# Side-chain changes in a minibinder for a MarR-type protein

The target was an HTH marR-type domain-containing protein from Actinomycetes.

Target sequence: MTTENPRPRPPAMSPTILVITLSRRVEAELSAALAPLDLTVARLGLLGHINGVPGASFSELARMSGTSVQSAHTAVKSLVAAGLVQDRTARAGSASAIELTEAGTRLLGEARKVVTQVDTQLFGPDADPIQRRVGAAIVAAFTGASPA

Starting binder: SNYEELDKVLKEIFPDLDKESLQAVAIEFLKTIAKKVVMLVPIIETLEELEEKIDKEVKEYYEEN

Modelled complex:
Amino acid sequence: MTTENPRPRPPAMSPTILVITLSRRVEAELSAALAPLDLTVARLGLLGHINGVPGASFSELARMSGTSVQSAHTAVKSLVAAGLVQDRTARAGSASAIELTEAGTRLLGEARKVVTQVDTQLFGPDADPIQRRVGAAIVAAFTGASPA
Amino acid sequence: SNYEELDKVLKEIFPDLDKESLQAVAIEFLKTIAKKVVMLVPIIETLEELEEKIDKEVKEYYEEN
Repeated sequence: MTTENPRPRPPAMSPTILVITLSRRVEAELSAALAPLDLTVARLGLLGHINGVPGASFSELARMSGTSVQSAHTAVKSLVAAGLVQDRTARAGSASAIELTEAGTRLLGEARKVVTQVDTQLFGPDADPIQRRVGAAIVAAFTGASPA
Repeated sequence: SNYEELDKVLKEIFPDLDKESLQAVAIEFLKTIAKKVVMLVPIIETLEELEEKIDKEVKEYYEEN
């Protein structure tokens, strides 16, 4: 039987705090990198959804992105006003048909290059080794690809 | 498995967690990331469907491993 004067153990790391902290850092880095394009992370996400599901309704966009229909509607109207999205909604209560314009498609392409640059900064070869492995683990979990 | 690298990394970060706790951490980690992923990446599933898939598949992984 072992008896020991207990040493104080370090506080257990909080998985919740680590996830929140990492997510905030990643989003802040991406937001800063998108700023020269006059683009927020939220607007990038919406452009990406519209590109991936051409003709989606406001309700479909809200559901897929995890936002309210009102929030999706307001954001899409902003993108229409900026010339990045067009609304080809059928009349008489039909679901709306939302799609990117050519300018929206070009902006999305430029933004994806920015995302790649941020990925390299945060998860590339010069990143913290644990952070690099976390990035690879996330990719594997969501795409099925094995990390290199 | 899609979840092997996450399991290994979580065990390194949280070496004192038992299997049930690691499963819960993995699920919450992936659900938190899923909320950001659906904001940025067009996927076939809705957020609710993706969260259900995460619950099911992570639980299956830890039952088998």

All structures and shifts in binding described here came from calculation, not from experiment.

## 1. M39Y

With M39->Y, predicted binding was weaker than for the starting design, which remained the template, the best design so far. The methionine, in the binder's second helix, had only grazed the target's G45, L46, H49 and S65. Tyrosine also reached L44 but packed no more firmly, so a rigid ring may have suited this spot less than a flexible chain.

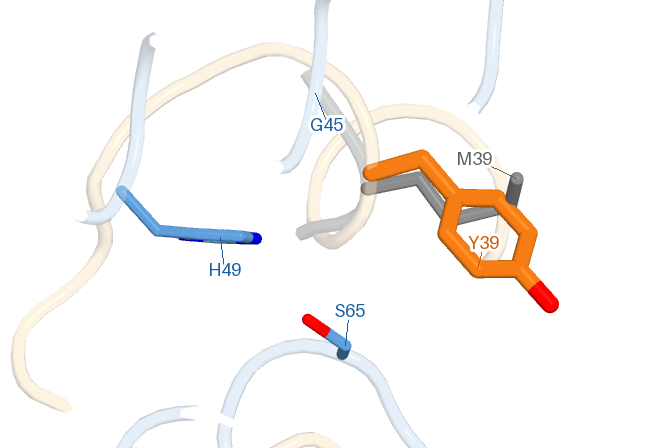
M39->Y near the target's G45, H49 and S65, with the old side chain gray, the new one orange and target residues blue. The close-ups each come from a single predicted structure, whose polar contacts are dashed; the description keeps to bonds found in a majority of the models.

## 2. M39N

Computed binding fell sharply with M39->N, and the variant was dropped. It could not be placed reliably on the target, leaving no new contacts to examine. Since both tyrosine and a short amide had fared worse, methionine's pliable, nonpolar chain may have mattered more than its light contacts suggested.

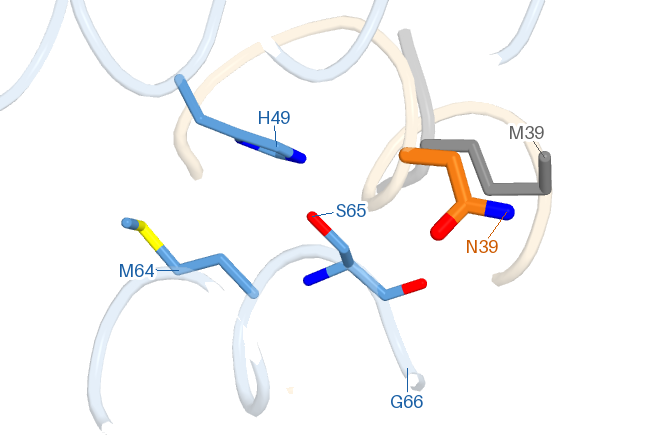
M39->N with the target's H49, M64, S65 and G66.

## 3. F14Y/I44G

The calculation favored F14->Y/I44->G, which became the template. In the loop after the binder's first helix, F14 had rested against the target's M13, S14, P15 and L18. Tyrosine lay against A12, M13 and P15 and hydrogen-bonded to the backbone of M13. In another binder loop, I44 had made no lasting contact, and glycine only brushed the target's M64.

Elsewhere, binder I33 gained packing on target V19, and binder K36 lost its salt bridge to target E27. The new hydrogen bond was a plausible source of the gain, but the two changes were not tested separately.

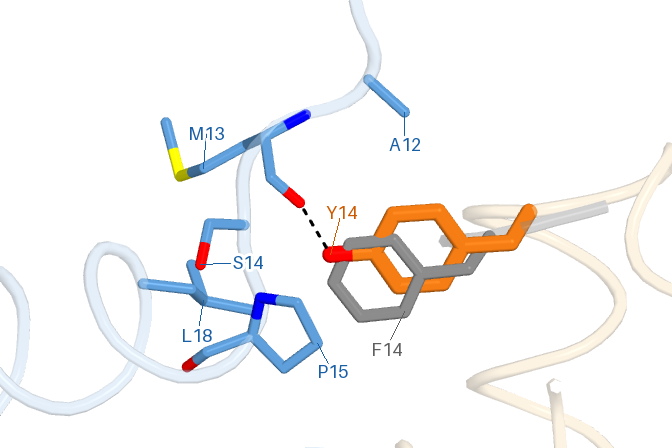
F14->Y beside the target's A12, M13, S14, P15 and L18.

## 4. Y3N

Y3->N was expected to hurt binding and was not kept. At the start of the binder's first helix, the tyrosine had packed on the target's A141, whereas asparagine found no steady partner. An alanine offers a small nonpolar surface, which a broad ring probably covered better than a short polar group could.

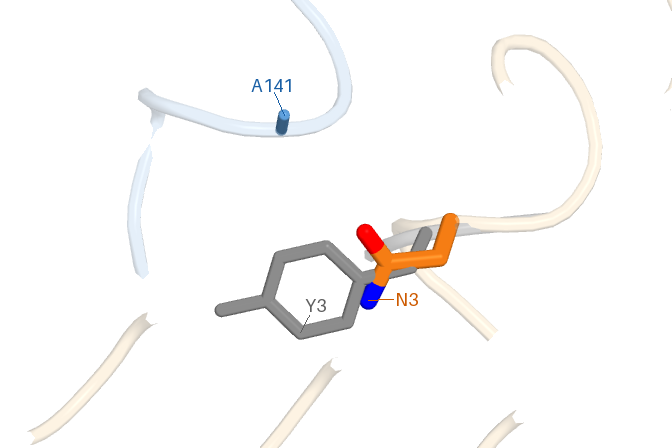
Y3->N opposite the target's A141.

## 5. N2D

N2->D left predicted binding about the same, so the template stood. Near the binder's N-terminus, asparagine had skimmed the target's A140, A141 and G144, and the similarly sized aspartate did likewise while also brushing A137. The binder's K36 regained its salt bridge to target E27, while its I33 slipped off target V19. This edge of the interface appeared to tolerate a negative charge.

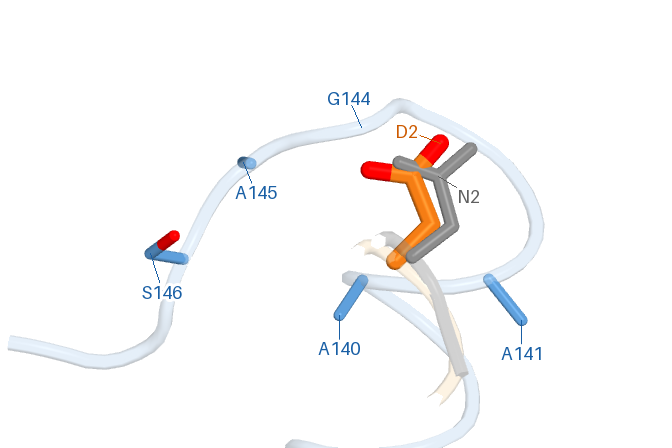
N2->D near the target's A140, A141 and G144.

## 6. F29Y/P42W

F29->Y/P42->W was computed to be highly unfavorable and was discarded. In the template, F29 of the second helix had packed on the target's V19 and I138, and the loop residue P42 on its G48, H49 and G52. The variant had no dependable bound structure. A hydroxyl among nonpolar groups could have been responsible, as could a bulky ring replacing a proline that fitted close against glycines.

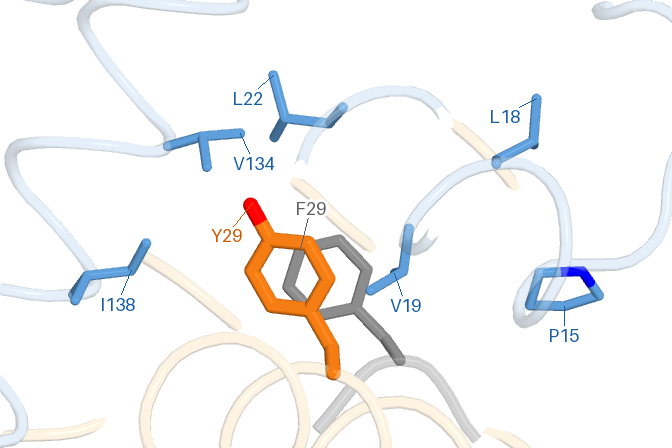
F29->Y among the target's P15, L18, V19, L22, V134 and I138.

## 7. K36I/V41A

Computed binding went down with K36->I/V41->A, and the template was retained. The lysine, in the second helix, had lightly touched the target's S23 and E27; isoleucine instead grazed V19 and S23, with no charge to offer the glutamate. Valine and alanine at binder loop position 41 both just reached target H49, but the adjacent P42 lost its packing on target G52. Either change might have loosened the fit.

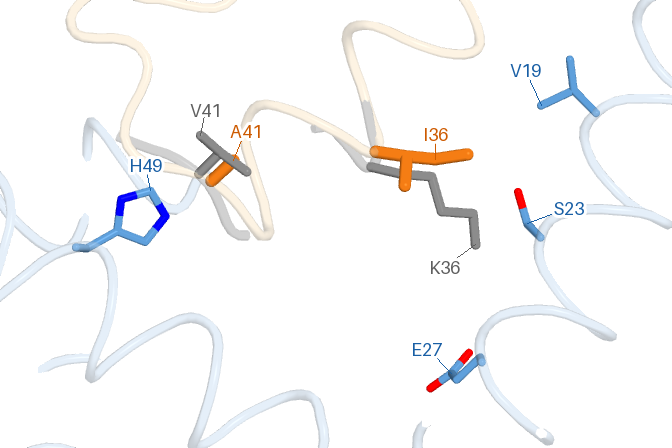
K36->I/V41->A with the target's V19, S23, E27 and H49.

## 8. Y14F/E28A

The calculation disfavored Y14->F/E28->A, so neither change was carried forward. Phenylalanine still packed on the target's M13 and P15 but gave up A12 and the hydrogen bond to the M13 backbone. In the second helix, alanine lost the faint contact E28 had made with target T16. The binder's K36 again paired with target E27, and its I33 left target V19. The result was consistent with a useful hydroxyl at position 14, although losing E28 could also have contributed.

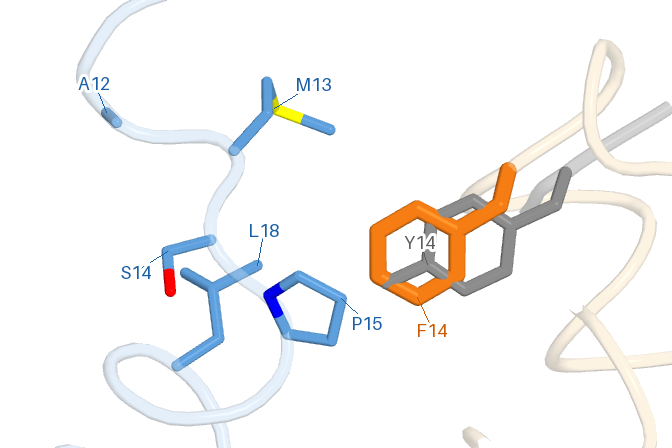
Y14->F beside the target's A12, M13, S14, P15 and L18.

## 9. N2L

Predicted binding was much weaker with N2->L, which was set aside. Leucine packed on the target's A140, where asparagine had only skimmed A140, A141 and G144, and binder I33 lost contact with target V19. These contacts did not explain so large a drop. Asparagine and aspartate are both good at capping the start of a helix, so leucine may have removed such a role.

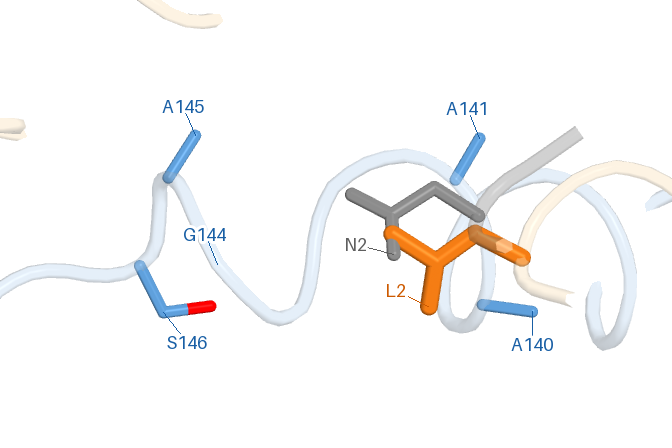
N2->L near the target's A140, A141 and G144.

## 10. N2V/D16L

N2->V/D16->L was expected to hurt considerably and was also dropped. No trustworthy arrangement of the complex emerged. Valine again put a nonpolar group at the position facing the target's A140, A141 and G144, while leucine removed the charge with which the binder's loop residue D16 had formed a salt bridge to target R9. Their separate costs remained unknown.

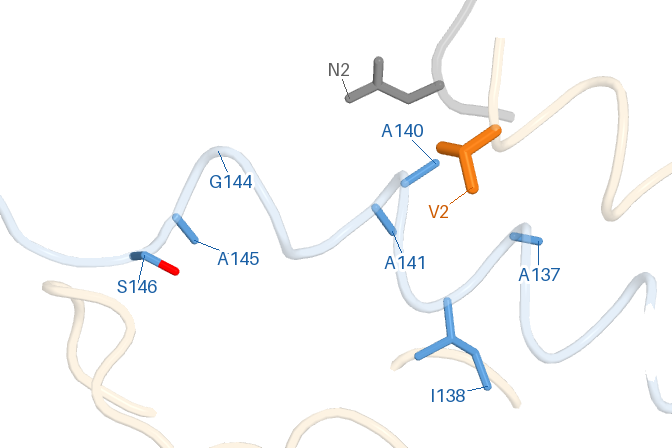
N2->V with the target's A137, A140, A141 and G144.

## 11. V38L/L40T

V38->L/L40->T, at the end of the second helix, lowered computed binding and was not adopted. Position 38 kept its hydrogen bond to the target's H49, as suited a bond made through the binder's backbone. L40 had packed on target V41, but the smaller, more polar threonine barely reached that valine and G45. Lost nonpolar packing was the more visible explanation, though neither change was tested alone.

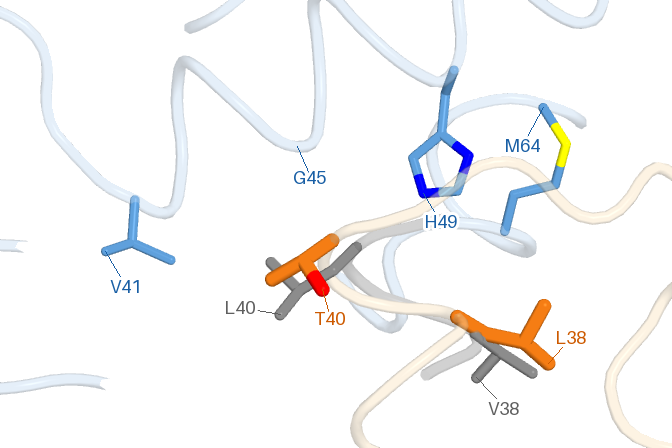
V38->L/L40->T against the target's V41, G45, H49 and M64.

## 12. E12R

E12->R was computed to be unfavorable, leaving the template in place. The glutamate in the first helix had formed a salt bridge with the target's R133, and arginine put a positive charge beside that same residue. Attraction had probably turned into repulsion, and the return of the salt bridge between binder K36 and target E27 did not make up for it.

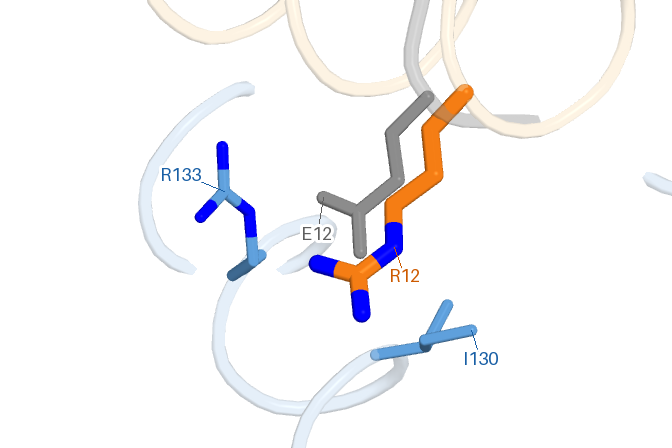
E12->R next to the target's I130 and R133.

## 13. E5A/K36Y

Predicted binding was stronger with E5->A/K36->Y, and this variant became the template. In the first helix, alanine preserved E5's packing on the target's A137 but gave up a salt bridge to R133. Tyrosine at 36 packed on target S23, which lysine had scarcely touched. The binder's V37 also settled against target F142, while its I33 lost target V19.

The ring may have covered the target helix better, and alanine, a good helix former, may have steadied the binder. Their shares of the gain could not be separated.

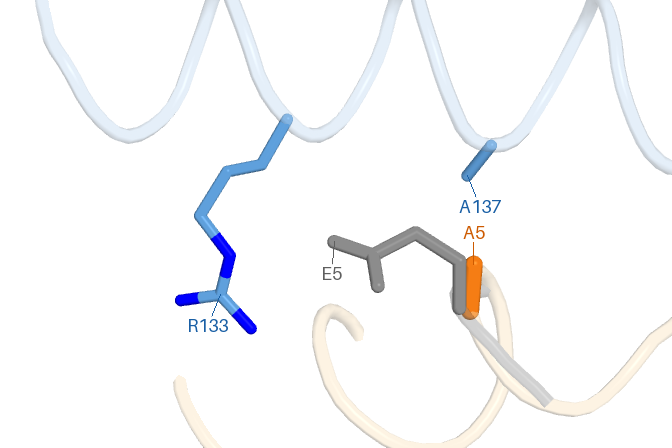
E5->A facing the target's R133 and A137.

## 14. Y3R/E12D

Y3->R/E12->D was strongly disfavored by the calculation and was not kept. Arginine packed on the target's A141, as tyrosine had, and added a hydrogen bond to its backbone. Aspartate retained the salt bridge to target R133, and binder F29 gained packing on target V134. Nothing in these contacts accounted for the large loss.

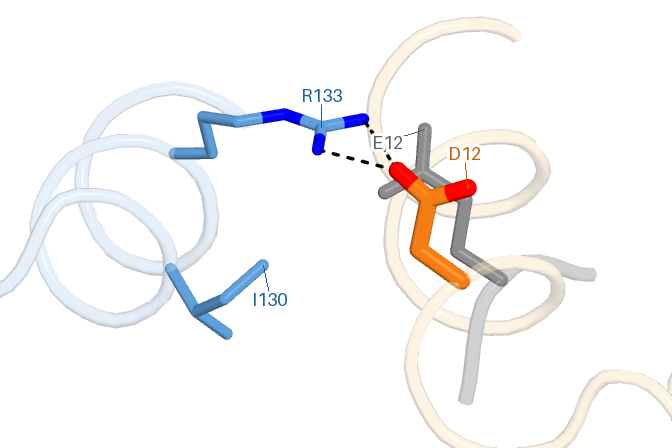
E12->D next to the target's I130 and R133.

## 15. V9E/P42N

Computed binding dropped steeply with V9->E/P42->N, and the variant, which had no reliable bound structure, was discarded. V9, in the first helix, had packed against the target's R133, and P42 against its G48, H49 and G52. Both changes replaced compact nonpolar groups with polar ones, and asparagine also removed proline's restraint on the loop. Both variants lacking P42 had fared badly, though each carried a second change.

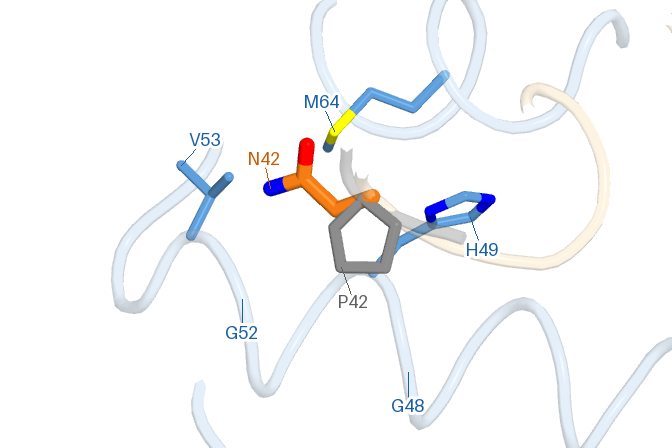
P42->N with the target's G48, H49, G52, V53 and M64.

## 16. F29Y/A34Y

With F29->Y/A34->Y, predicted binding was far weaker, so the template stayed. Y29 packed on the target's P15 and V19 instead of V19 and I138. Y34, also in the second helix, contacted target F142 as alanine had, but L50 and I54 of the binder's third helix lost their hold on that phenylalanine. The larger side chain may have crowded them out, although a cost from Y29 could not be excluded.

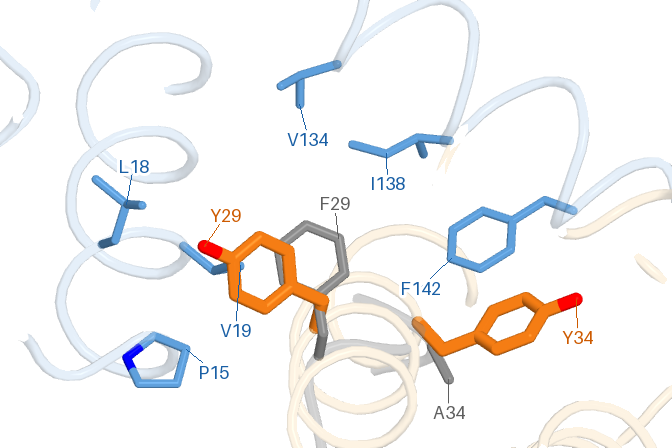
F29->Y/A34->Y among the target's P15, V19, V134, I138 and F142.

## 17. F29W

F29->W was expected to help greatly and became the template. Phenylalanine had packed on the target's V19 and I138; tryptophan spread across P15, L18, V19 and V134 and hydrogen-bonded to the backbone of P15. Binder V9 also gained packing on target V134, and binder E28 packed on and hydrogen-bonded to target T16. The indole probably filled this nonpolar hollow more completely, with its ring NH suitably placed for a backbone carbonyl.

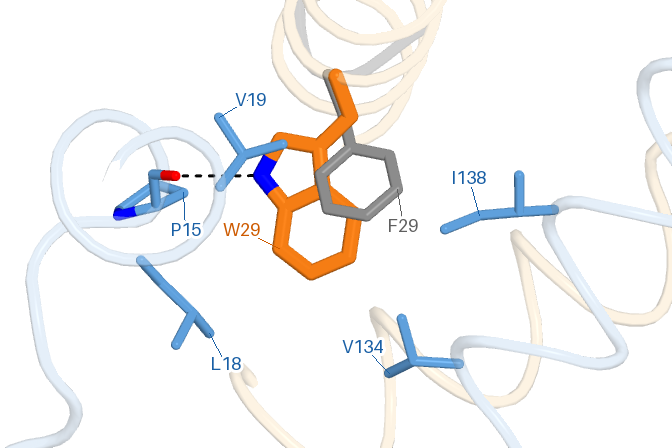
F29->W among the target's P15, L18, V19, V134 and I138.

## 18. E12D

E12->D made little difference to computed binding, and glutamate was retained. The shorter aspartate lost packing on the target's I130 but kept the salt bridge to R133, suggesting that charge mattered more than length. This also hinted that Y3->R had driven the loss in variant 14, although that variant had a different template.

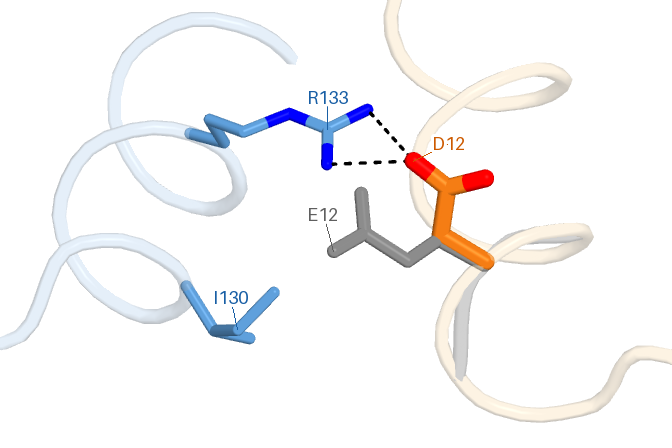
E12->D alongside the target's I130 and R133.

## What the target wanted from a binder

Variant 17 was the best design, combining E5->A/F14->Y/F29->W/K36->Y/I44->G. Its predicted binding was far stronger than at the start, and its interface was modelled with confidence.

Final binder: SNYEALDKVLKEIYPDLDKESLQAVAIEWLKTIAKYVVMLVPIGETLEELEEKIDKEVKEYYEEN

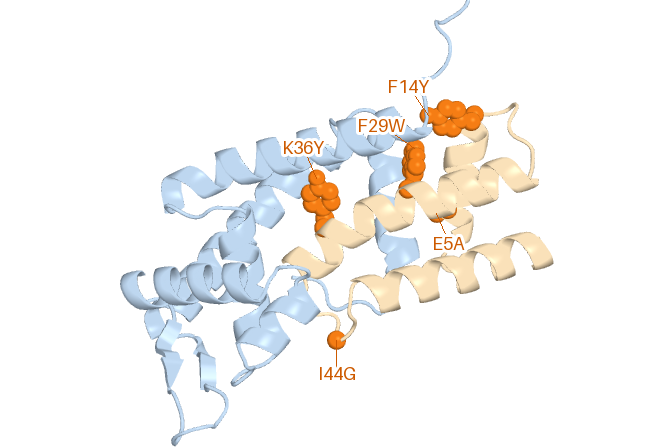
The final complex, with the target pale blue, the binder pale orange and side chains that differ from the start as orange spheres.

The predictions favored a mainly nonpolar interface with well-placed hydrogen bonds. The clearest preference was for tryptophan at binder position 29, against the target's P15, L18, V19 and V134. Tyrosines at 14, bonding to the target's M13 backbone, and at 36, finally packing on its S23 and bonding to its E27, each arrived in a favored pair of changes. The binder's L30, I33, A34, V37, L50 and I54 surrounded target F142, where position 34 was probably best kept small.

Along the first helix, the calculations favored a small polar residue at 2, tyrosine at 3 over target A141, and an acid at 12 facing target R133. At the other end of the interface, they favored keeping the binder's M39 near target H49 and, less certainly, its L40 on target V41 and P42 on target G48, H49 and G52.

They disfavored leucine at 2, asparagine at 3, a positive charge at 12, and tyrosine or asparagine at 39. Valine at 2, leucine at 16, glutamate at 9, tyrosine at 29 and replacements for P42 also called for caution, though each was seen only in pairs that fared poorly.